# Mutating a minibinder against a gammaproteobacterial sulfurtransferase

A leucine on one helix of the target, a sulfurtransferase from Gammaproteobacteria, lay within reach of several side chains of the starting binder. Around it were other hydrophobic residues, the positive charges of arginine and lysine, and loops with exposed backbone.

Target sequence: MTEPISEQMSEPKSESMLPALTEEGFLEDASDWNPGVAEALAKRESITLTPAHWELIELLRQYYDTYDSSPAMRALVKFCRLRLGDDKGRSIYLLKLFPGSPAKIASKIAGLPKPANCL

Starting minibinder, 91 residues: NNMTEKELFDELKPRLSKKVKKSVEQMGDFIKGFDISDKEIEELVDAMIKQQFPEVGADEKKFKKVFKRLKKIGFKELKRQIEEFKREHNQ

Predicted structure:
């Protein structure tokens, strides 16, 4: 019957069909990013994106547009404080949204490169 | 998967412990002059558990009990590590 796997007509838009990723799961080509890709990347991290997550994702993309780099944790906390206020500019707030390594995980989901010196 | 409660707990506890350790490392210098309430600790532990919970498909009653135990252990351990960090860095 029909062959499902071809990319010739149109690619299925399911979140399980991701663009190329590095071995660590970062997008190889930032221009492939869109909100559907972000949700698929988040799903790989077992994270369901809420409005609070999207607020941080958009903020990271603004940071990258300005500084041409992904922020490390201290820079991210500071940027969140300046742009979102003291209550959201706290490491524990970021950790609640992205437990473990917020700068790394959020940058990955935002389609941005791995932050420097990030574990 | 037909794991016992003990087997599931033994599998998930190390994953939770790793996440706790990593999260405390990310708090860094912010802990030094910073009060973190018990409610905030509970919320962080809850987020850690939710991240792991969808990975397990099976008997929901069994998984609920295991995750309740994990939340209790995660809270105790996270609180302990935060207090330990404060003592080690208290001038």
């Amino acid at each position: 019957m029909t062959e499902p796997i071809s990319e010739q007509m149109s690619e299925p838009k399911s979140e399980s069909m991701l663009p190329a990723l590095t071995e660590e799961g970062f997008l190889e080509d930032a221009s492939d990013w869109n909100p559907g890709v972000a949700e698929a990347l988040a799903k790989r991290e077992s994270i369901t994106l809420t409005p609070a997550h999207w607020e941080l994702i958009e903020l990271l993309r603004q940071y990258y547009d300005t500084y041409d780099s992904s922020p490390a944790m201290r820079a991210l906390v500071k940027f969140c404080r300046l742009r979102l206020g003291d209550d959201k500019g706290r490491s524990i707030y970021l950790l609640k949204l992205f437990p473990g390594s917020p700068a790394k995980i959020a940058s990955k989901i935002a389609g941005l490169p791995k932050p420097a010196n990030c574990l | 998967n037909n794991m016992t409660e003990k087997e599931l707990f033994d599998e998930l506890k190390p994953r939770l412990s790793k996440k706790v350790k990593k999260s405390v490392e990310q708090m860094g210098d912010f802990i030094k002059g910073f009060d973190i309430s018990d409610k905030e600790i509970e919320e962080l532990v809850d987020a850690m558990i939710k991240q792991q919970f969808p990975e397990v498909g099976a008997d929901e009653k069994k998984f609920k009990k295991v995750f309740k135990r994990l939340k209790k252990i995660g809270f105790k351990e996270l609180k302990r590590q935060i207090e330990e960090f404060k003592r080690e860095h208290n001038q």

That leucine was Leu95. The binder's first helix ran past it and the target's Pro99–Pro102 stretch, while the second helix and the following loop faced Val77, Arg90 and Ser91. The third helix crossed the target's Ile92 and Lys96 to reach the loop around Ser46.

Nothing was measured in a laboratory: a model predicted the structures, and its assessment of the interface decided each outcome. Every round mutated the best design so far, called the template, and was compared with it.

## Round 1: E55D

The binder's Glu55, on helix 3, had no steady contact with the target. Shortened to aspartate, it gave a variant that matched the template in silico and was not kept. Asp55 hydrogen-bonded to the target's Ser46, while the binder's Met48 lost contact with Pro99, so gain and loss may have cancelled.

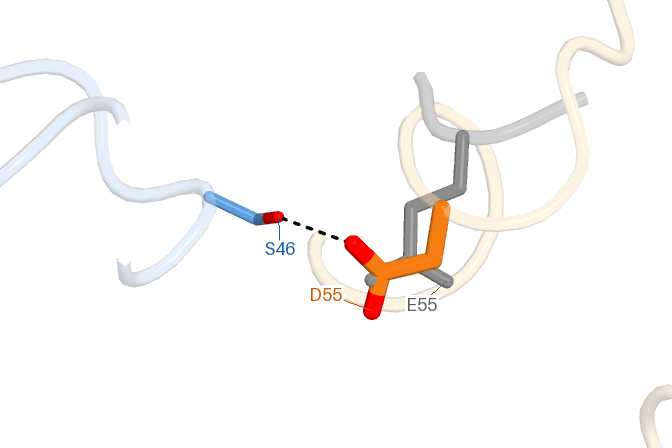
E55D beside the target's Ser46, with the old side chain gray, the new one orange and target residues blue. These views use one predicted model apiece and draw its polar contacts as dashes; the text goes by what most predictions agree on, which may be fewer bonds.

## Round 2: K22M/S23F

On binder helix 1, Lys22 lay against the target's Gly100 and hydrogen-bonded to the Leu119 backbone, while Ser23 touched Leu95 and bonded to the Gly100 backbone. The double mutant severely underperformed in silico and was dropped. The model could not place it reliably, leaving no contacts to interpret. A phenyl ring may not fit where serine sat, although this round did not separate the mutations.

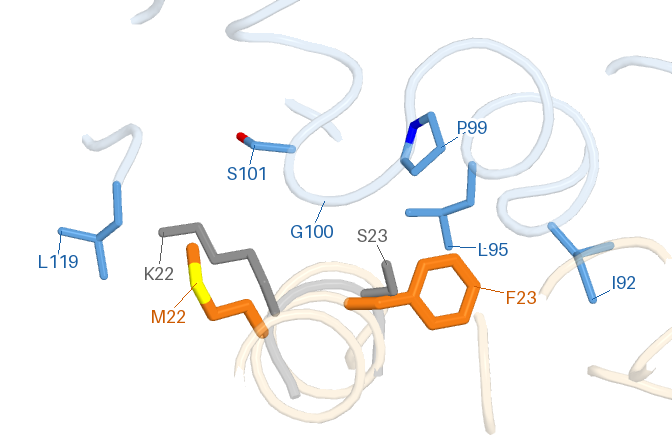
K22M/S23F laid onto the template's pose, with the target's Ile92, Leu95, Pro99, Gly100, Ser101 and Leu119.

## Round 3: K22L

The binder's Lys22, with its contacts to Gly100 and Leu119, was next mutated alone. Computed performance was about the same, and the template stayed. Leucine still touched the target's Gly100 but made no bond to Leu119. The lysine therefore seemed dispensable, which cast suspicion on S23F in round 2.

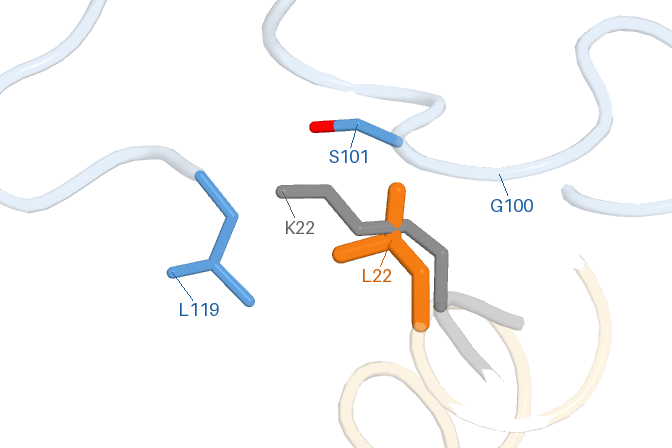
K22L with the target's Gly100, Ser101 and Leu119.

## Round 4: F30E

Phe30, on binder helix 2, rested against the target's Val77 and Ser91. With glutamate there, the design outperformed the template in silico by a wide margin and replaced it.

Glu30 lay along the target's Arg90 and Ser91 and hydrogen-bonded to both the side chain and the backbone of Ser91. That serine sits at the start of a helix, where free backbone NH groups commonly welcome a carboxylate, and the neighboring arginine adds positive charge. This polar match probably outweighed the loss of the ring and of some helix 1 contacts with the target's Pro99–Ser101 loop.

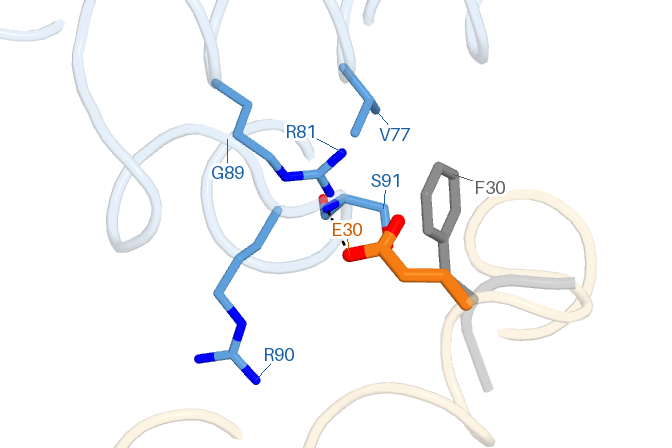
F30E among the target's Val77, Arg81, Gly89, Arg90 and Ser91.

## Round 5: Q51Y/E55R

On binder helix 3, Gln51 hydrogen-bonded to the backbone of the target's Glu45 and touched Ser46 and Pro99, while Glu55 only grazed Ser46. This pair underperformed heavily in silico and was discarded. Tyr51 met Ile47 and Pro99 but lacked the backbone bond, and Arg55 found no steady partner. Losing the glutamine's amide was a plausible cause, though contacts also disappeared at binder positions 26 and 35.

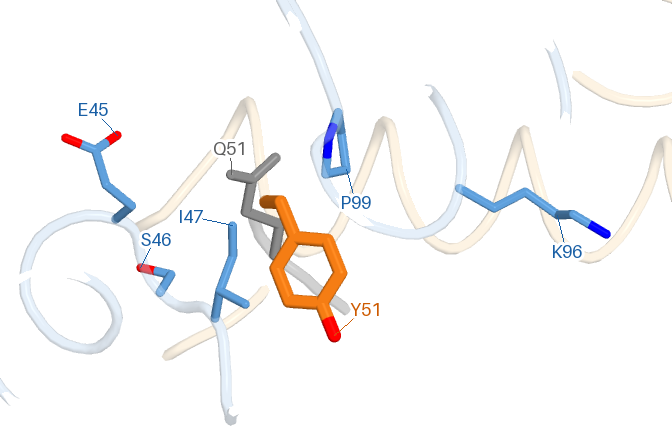
Q51Y with the target's Glu45, Ser46, Ile47, Lys96 and Pro99.

## Round 6: K22Q/Q26I

The binder's Lys22 now touched Gly100 and bonded to Ser101 and Leu119. One turn along helix 1, Gln26 contacted the target's Leu95 and Pro102 and made a backbone hydrogen bond to Arg74. Mutating both left the design level with the template in silico, so neither change was kept. Gln22 retained only Gly100, whereas Ile26 gave up Arg74 and added Met73. Extra hydrophobic packing may have balanced the lost hydrogen bonds.

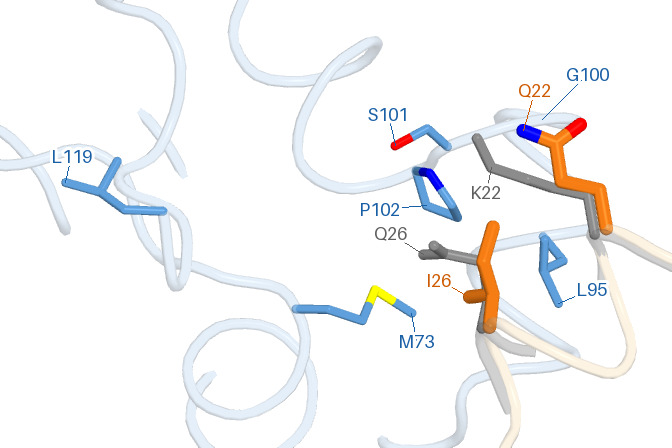
K22Q/Q26I with the target's Met73, Leu95, Gly100, Ser101, Pro102 and Leu119.

## Round 7: A47L/P54H

Ala47 and Pro54, both on binder helix 3, touched the target's Lys96 and Ser46, respectively. In silico, the variant underperformed and was set aside. Leu47 and His54 kept the same partners, but the binder's Gln51 left Ser46. The added bulk may have nudged the helix, though neither mutation could be blamed alone.

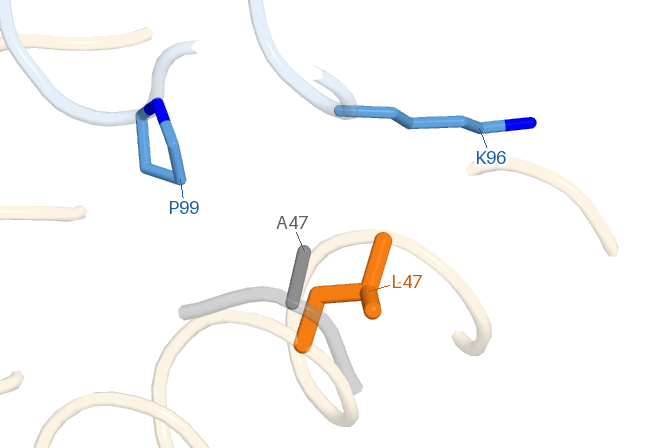
A47L near the target's Lys96 and Pro99.

## Round 8: A47M/M48S

The binder's Ala47, against Lys96, was changed together with Met48, which brushed the target's Pro99. The result underperformed greatly in silico and was not retained. Met47 still reached Lys96, Ser48 had no steady contact, and Gln51 again lost Ser46. Both variants with a larger residue 47 thus shared a defect, suggesting limited room, but removing Met48 could also have loosened the binder's own fold.

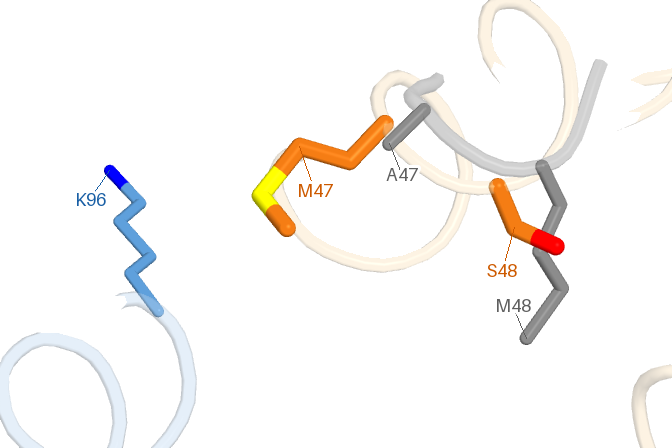
A47M/M48S by the target's Lys96, with the old binder laid onto the new pose.

## Round 9: S23W

Ser23 of binder helix 1, which sat against the target's Leu95, became tryptophan. This single mutation underperformed drastically in silico, and serine stayed. No trustworthy arrangement of the complex emerged. As with phenylalanine in round 2, the likely explanation was that the helix passed too close to the target to admit a large ring.

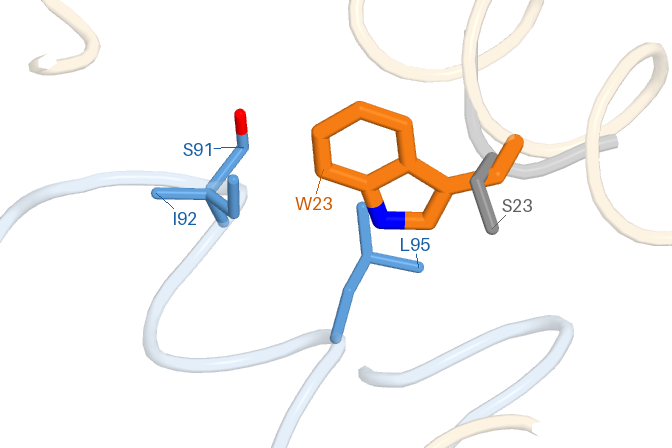
S23W laid onto the template's pose, with the target's Ser91, Ile92 and Leu95.

## Round 10: Q26I/D35E

The binder's Gln26 contacted Arg74, Leu95 and Pro102, and Asp35, in the loop after helix 2, bonded through its backbone to the target's Arg90. Together the mutations outperformed the template in silico, and both were carried forward.

Ile26 nestled among the target's Met73, Leu95, Pro102 and Leu119, and the binder's Met27 gained Ile92. Glu35 preserved the backbone bond. Isoleucine suits such nonpolar surroundings, but Q26I had brought no net gain alongside K22Q, so the credit belonged to the pair.

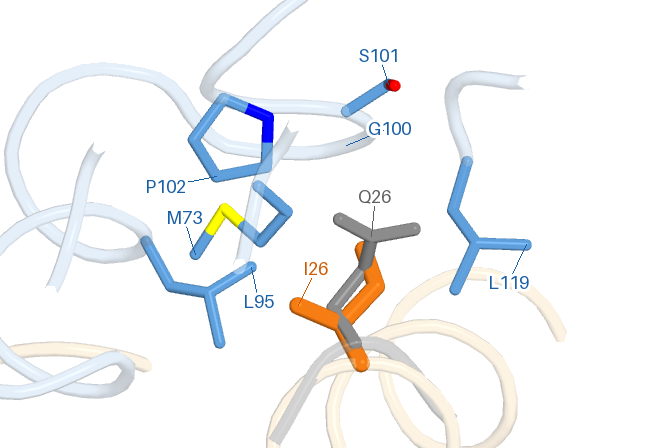
Q26I among the target's Met73, Leu95, Gly100, Ser101, Pro102 and Leu119.

## Round 11: P54I

Pro54 on binder helix 3 leaned on the target's Ser46. The isoleucine variant outperformed in silico and became the template. Ile54 touched the same serine, so the contacts did not explain the gain. One possibility was a steadier helix, since proline lacks the backbone NH used in helical hydrogen bonding.

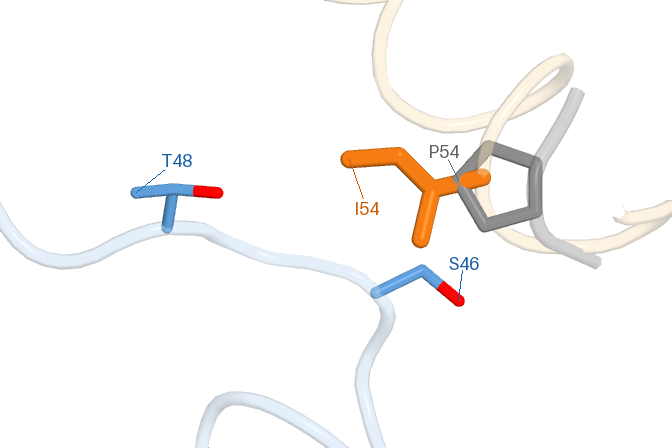
P54I beside the target's Ser46 and Thr48.

## Round 12: M27Y

Met27 on binder helix 1 spanned the target's Ser91, Ile92 and Leu95. Tyrosine underperformed by a large margin in silico and was rejected. It kept Leu95 but otherwise faced Met73, Ser101 and Pro102. Meanwhile the binder's Ile26 lost Met73 and Leu95, and Ser23 lost Leu95. The rigid ring apparently displaced neighbors that flexible methionine had accommodated.

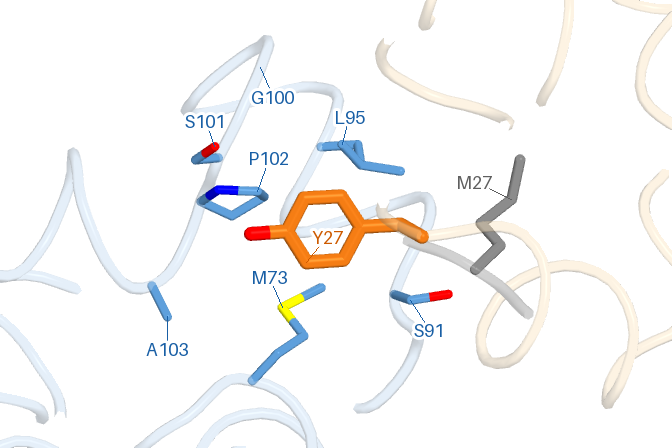
M27Y with the target's Met73, Ser91, Leu95 and Gly100 through Ala103.

## Round 13: E35L

The binder's loop residue Glu35 held the target's Arg90 through a backbone hydrogen bond. Leucine made little difference in silico, so glutamate remained. The bond survived, as might be expected of an interaction that does not use the side chain.

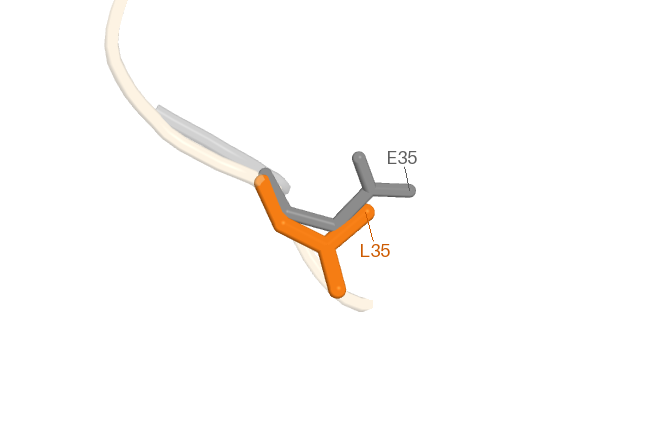
E35L, with no target residue close enough to be drawn.

## Round 14: E55R

Glu55 on binder helix 3 made only glancing contact with the target's Ser46. Reversing its charge produced an approximate tie in silico, and the template stood. Arg55 was just as peripheral. Although the template had changed since round 5, this tolerance pointed to Q51Y as the likelier source of that earlier loss.

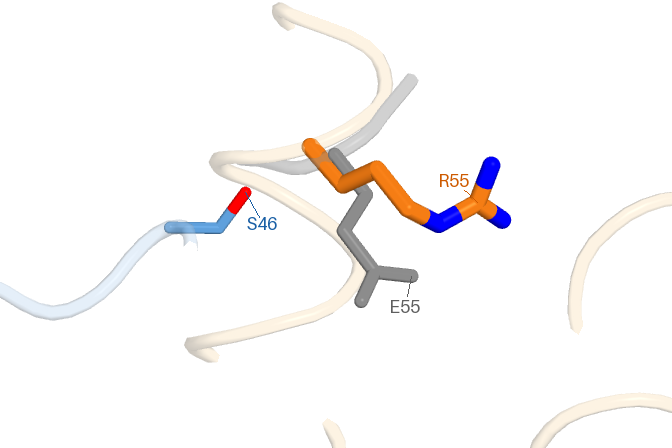
E55R near the target's Ser46.

## Round 15: I36E/I54K

In the binder's loop, Ile36 skimmed the target's Arg90 and Ile92, while Ile54 on helix 3 touched Ser46. The variant performed on a par with the template in silico and was not adopted. Glu36 formed a salt bridge with Arg90 and touched Ile92, and Lys54 added a hydrogen bond to Thr48. However, the binder's Glu35 lost Arg90 and Met27 lost Leu95, so the new interactions may merely have replaced old ones.

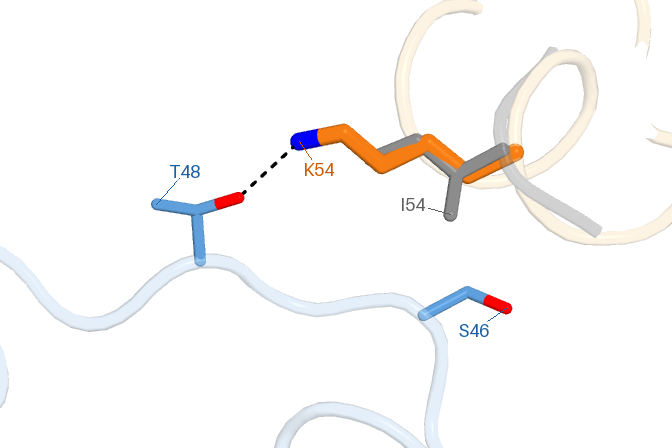
I54K with the target's Ser46 and Thr48.

## Round 16: E40M/L44F

On binder helix 3, Glu40 formed a salt bridge with the target's Arg90 and touched Ile92, while Leu44 covered Ile92 and Leu95. The more hydrophobic pair underperformed in silico and was left behind. Met40 kept both neighbors without the charge pairing, and Phe44 extended its reach to Lys96. The missing salt bridge, the bulkier ring or both could have been responsible.

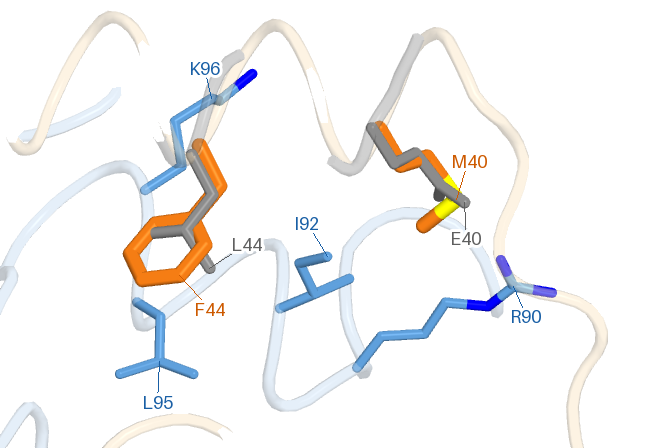
E40M/L44F against the target's Arg90, Ile92, Leu95 and Lys96.

## Round 17: F34N

Phe34, in the binder's loop, lightly touched the target's Arg81 and Arg90. Asparagine neither outperformed nor underperformed it in silico, leaving the template unchanged. Asn34 just brushed Arg90, suggesting that the ring had contributed little.

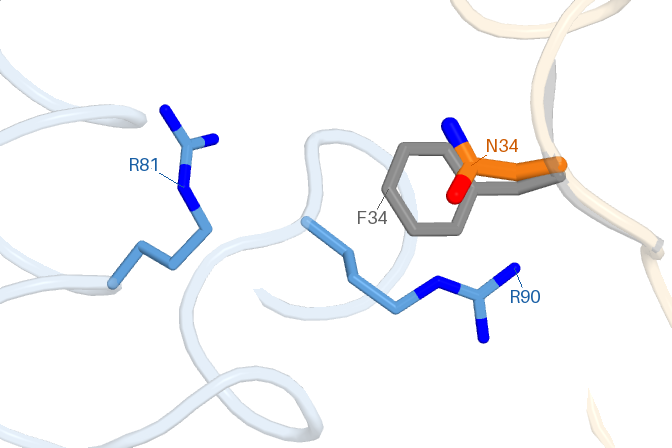
F34N near the target's Arg81 and Arg90.

## Round 18: F34G

The same binder phenylalanine, at the fringe of those two arginines, was replaced with glycine. Performance in silico again held steady, and Phe34 stayed. Gly34 had no lasting target contact, strengthening the inference that the interface did not depend on this side chain.

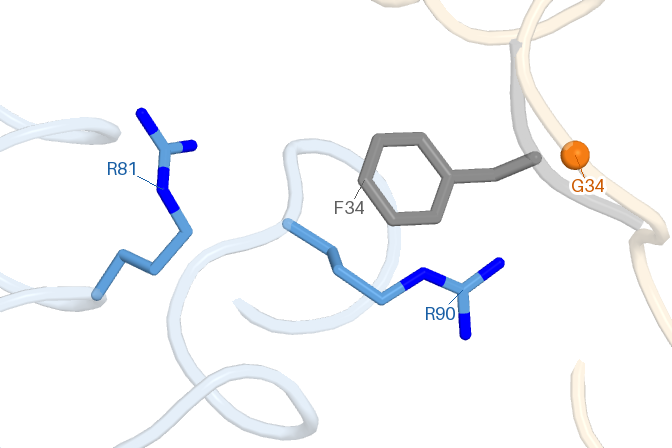
F34G with the target's Arg81 and Arg90.

## Round 19: K22G

In this template, Lys22 on binder helix 1 only skirted the target's Gly100, Ser101 and Leu119. The glycine variant ran even with the template in silico and was not taken up. Gly22 made no steady contact, which agreed with the leucine and glutamine variants in suggesting a minor role for this position.

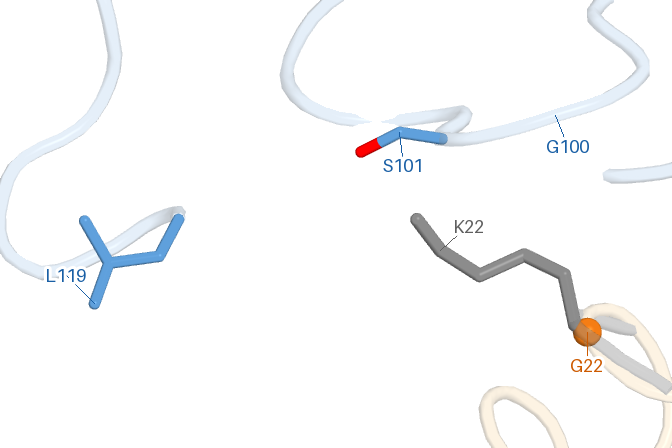
K22G beside the target's Gly100, Ser101 and Leu119.

## The final design

The best design was the template from round 11, carrying Q26I/F30E/D35E/P54I. It far outperformed the starting binder in silico, and its interface was predicted with confidence.

Final sequence: NNMTEKELFDELKPRLSKKVKKSVEIMGDEIKGFEISDKEIEELVDAMIKQQFIEVGADEKKFKKVFKRLKKIGFKELKRQIEEFKREHNQ

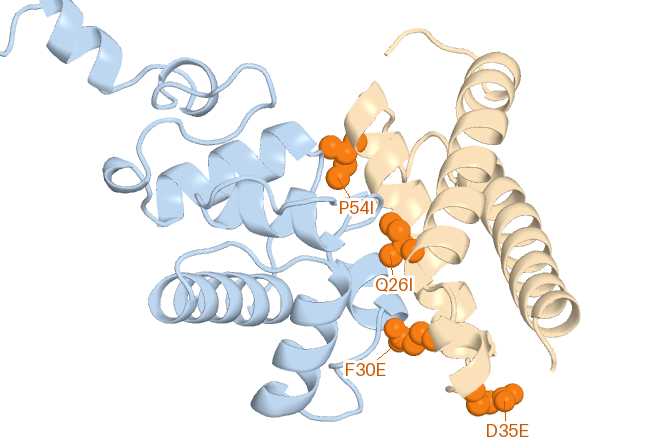
The whole final complex, with the target pale blue, the binder pale orange and side chains that differ from the start as orange spheres.

## What this target wants from a binder

The predictions favored a hydrophobic center bordered by well-placed polar groups. The clearest single preference was for glutamate over phenylalanine at binder position 30, where it hydrogen-bonded to the target's Ser91 beside Arg90. In the center, the binder's nonaromatic Ile26, Met27 and Leu44 together covered the target's Met73, Ile92, Leu95 and Pro102. Small residues were favored at binder position 23 and, less certainly, at 47.

Along helix 3, the favored design paired Glu40 and Glu43 with the target's Arg90 and Lys96, although Glu43 was never varied. The binder's Gln51 bonded to the Glu45 backbone, and isoleucine was preferred to proline at position 54. Binder positions 22, 34, 35 and 55 tolerated quite different side chains, and added polar contacts at the rim brought no net computed gain.

Above all, the predictions argued against large aromatic residues at binder positions 23 and 27. On the weaker evidence of paired mutations, they also discouraged replacing Gln51 with tyrosine, enlarging Ala47, and exchanging Glu40 and Leu44 for methionine and phenylalanine.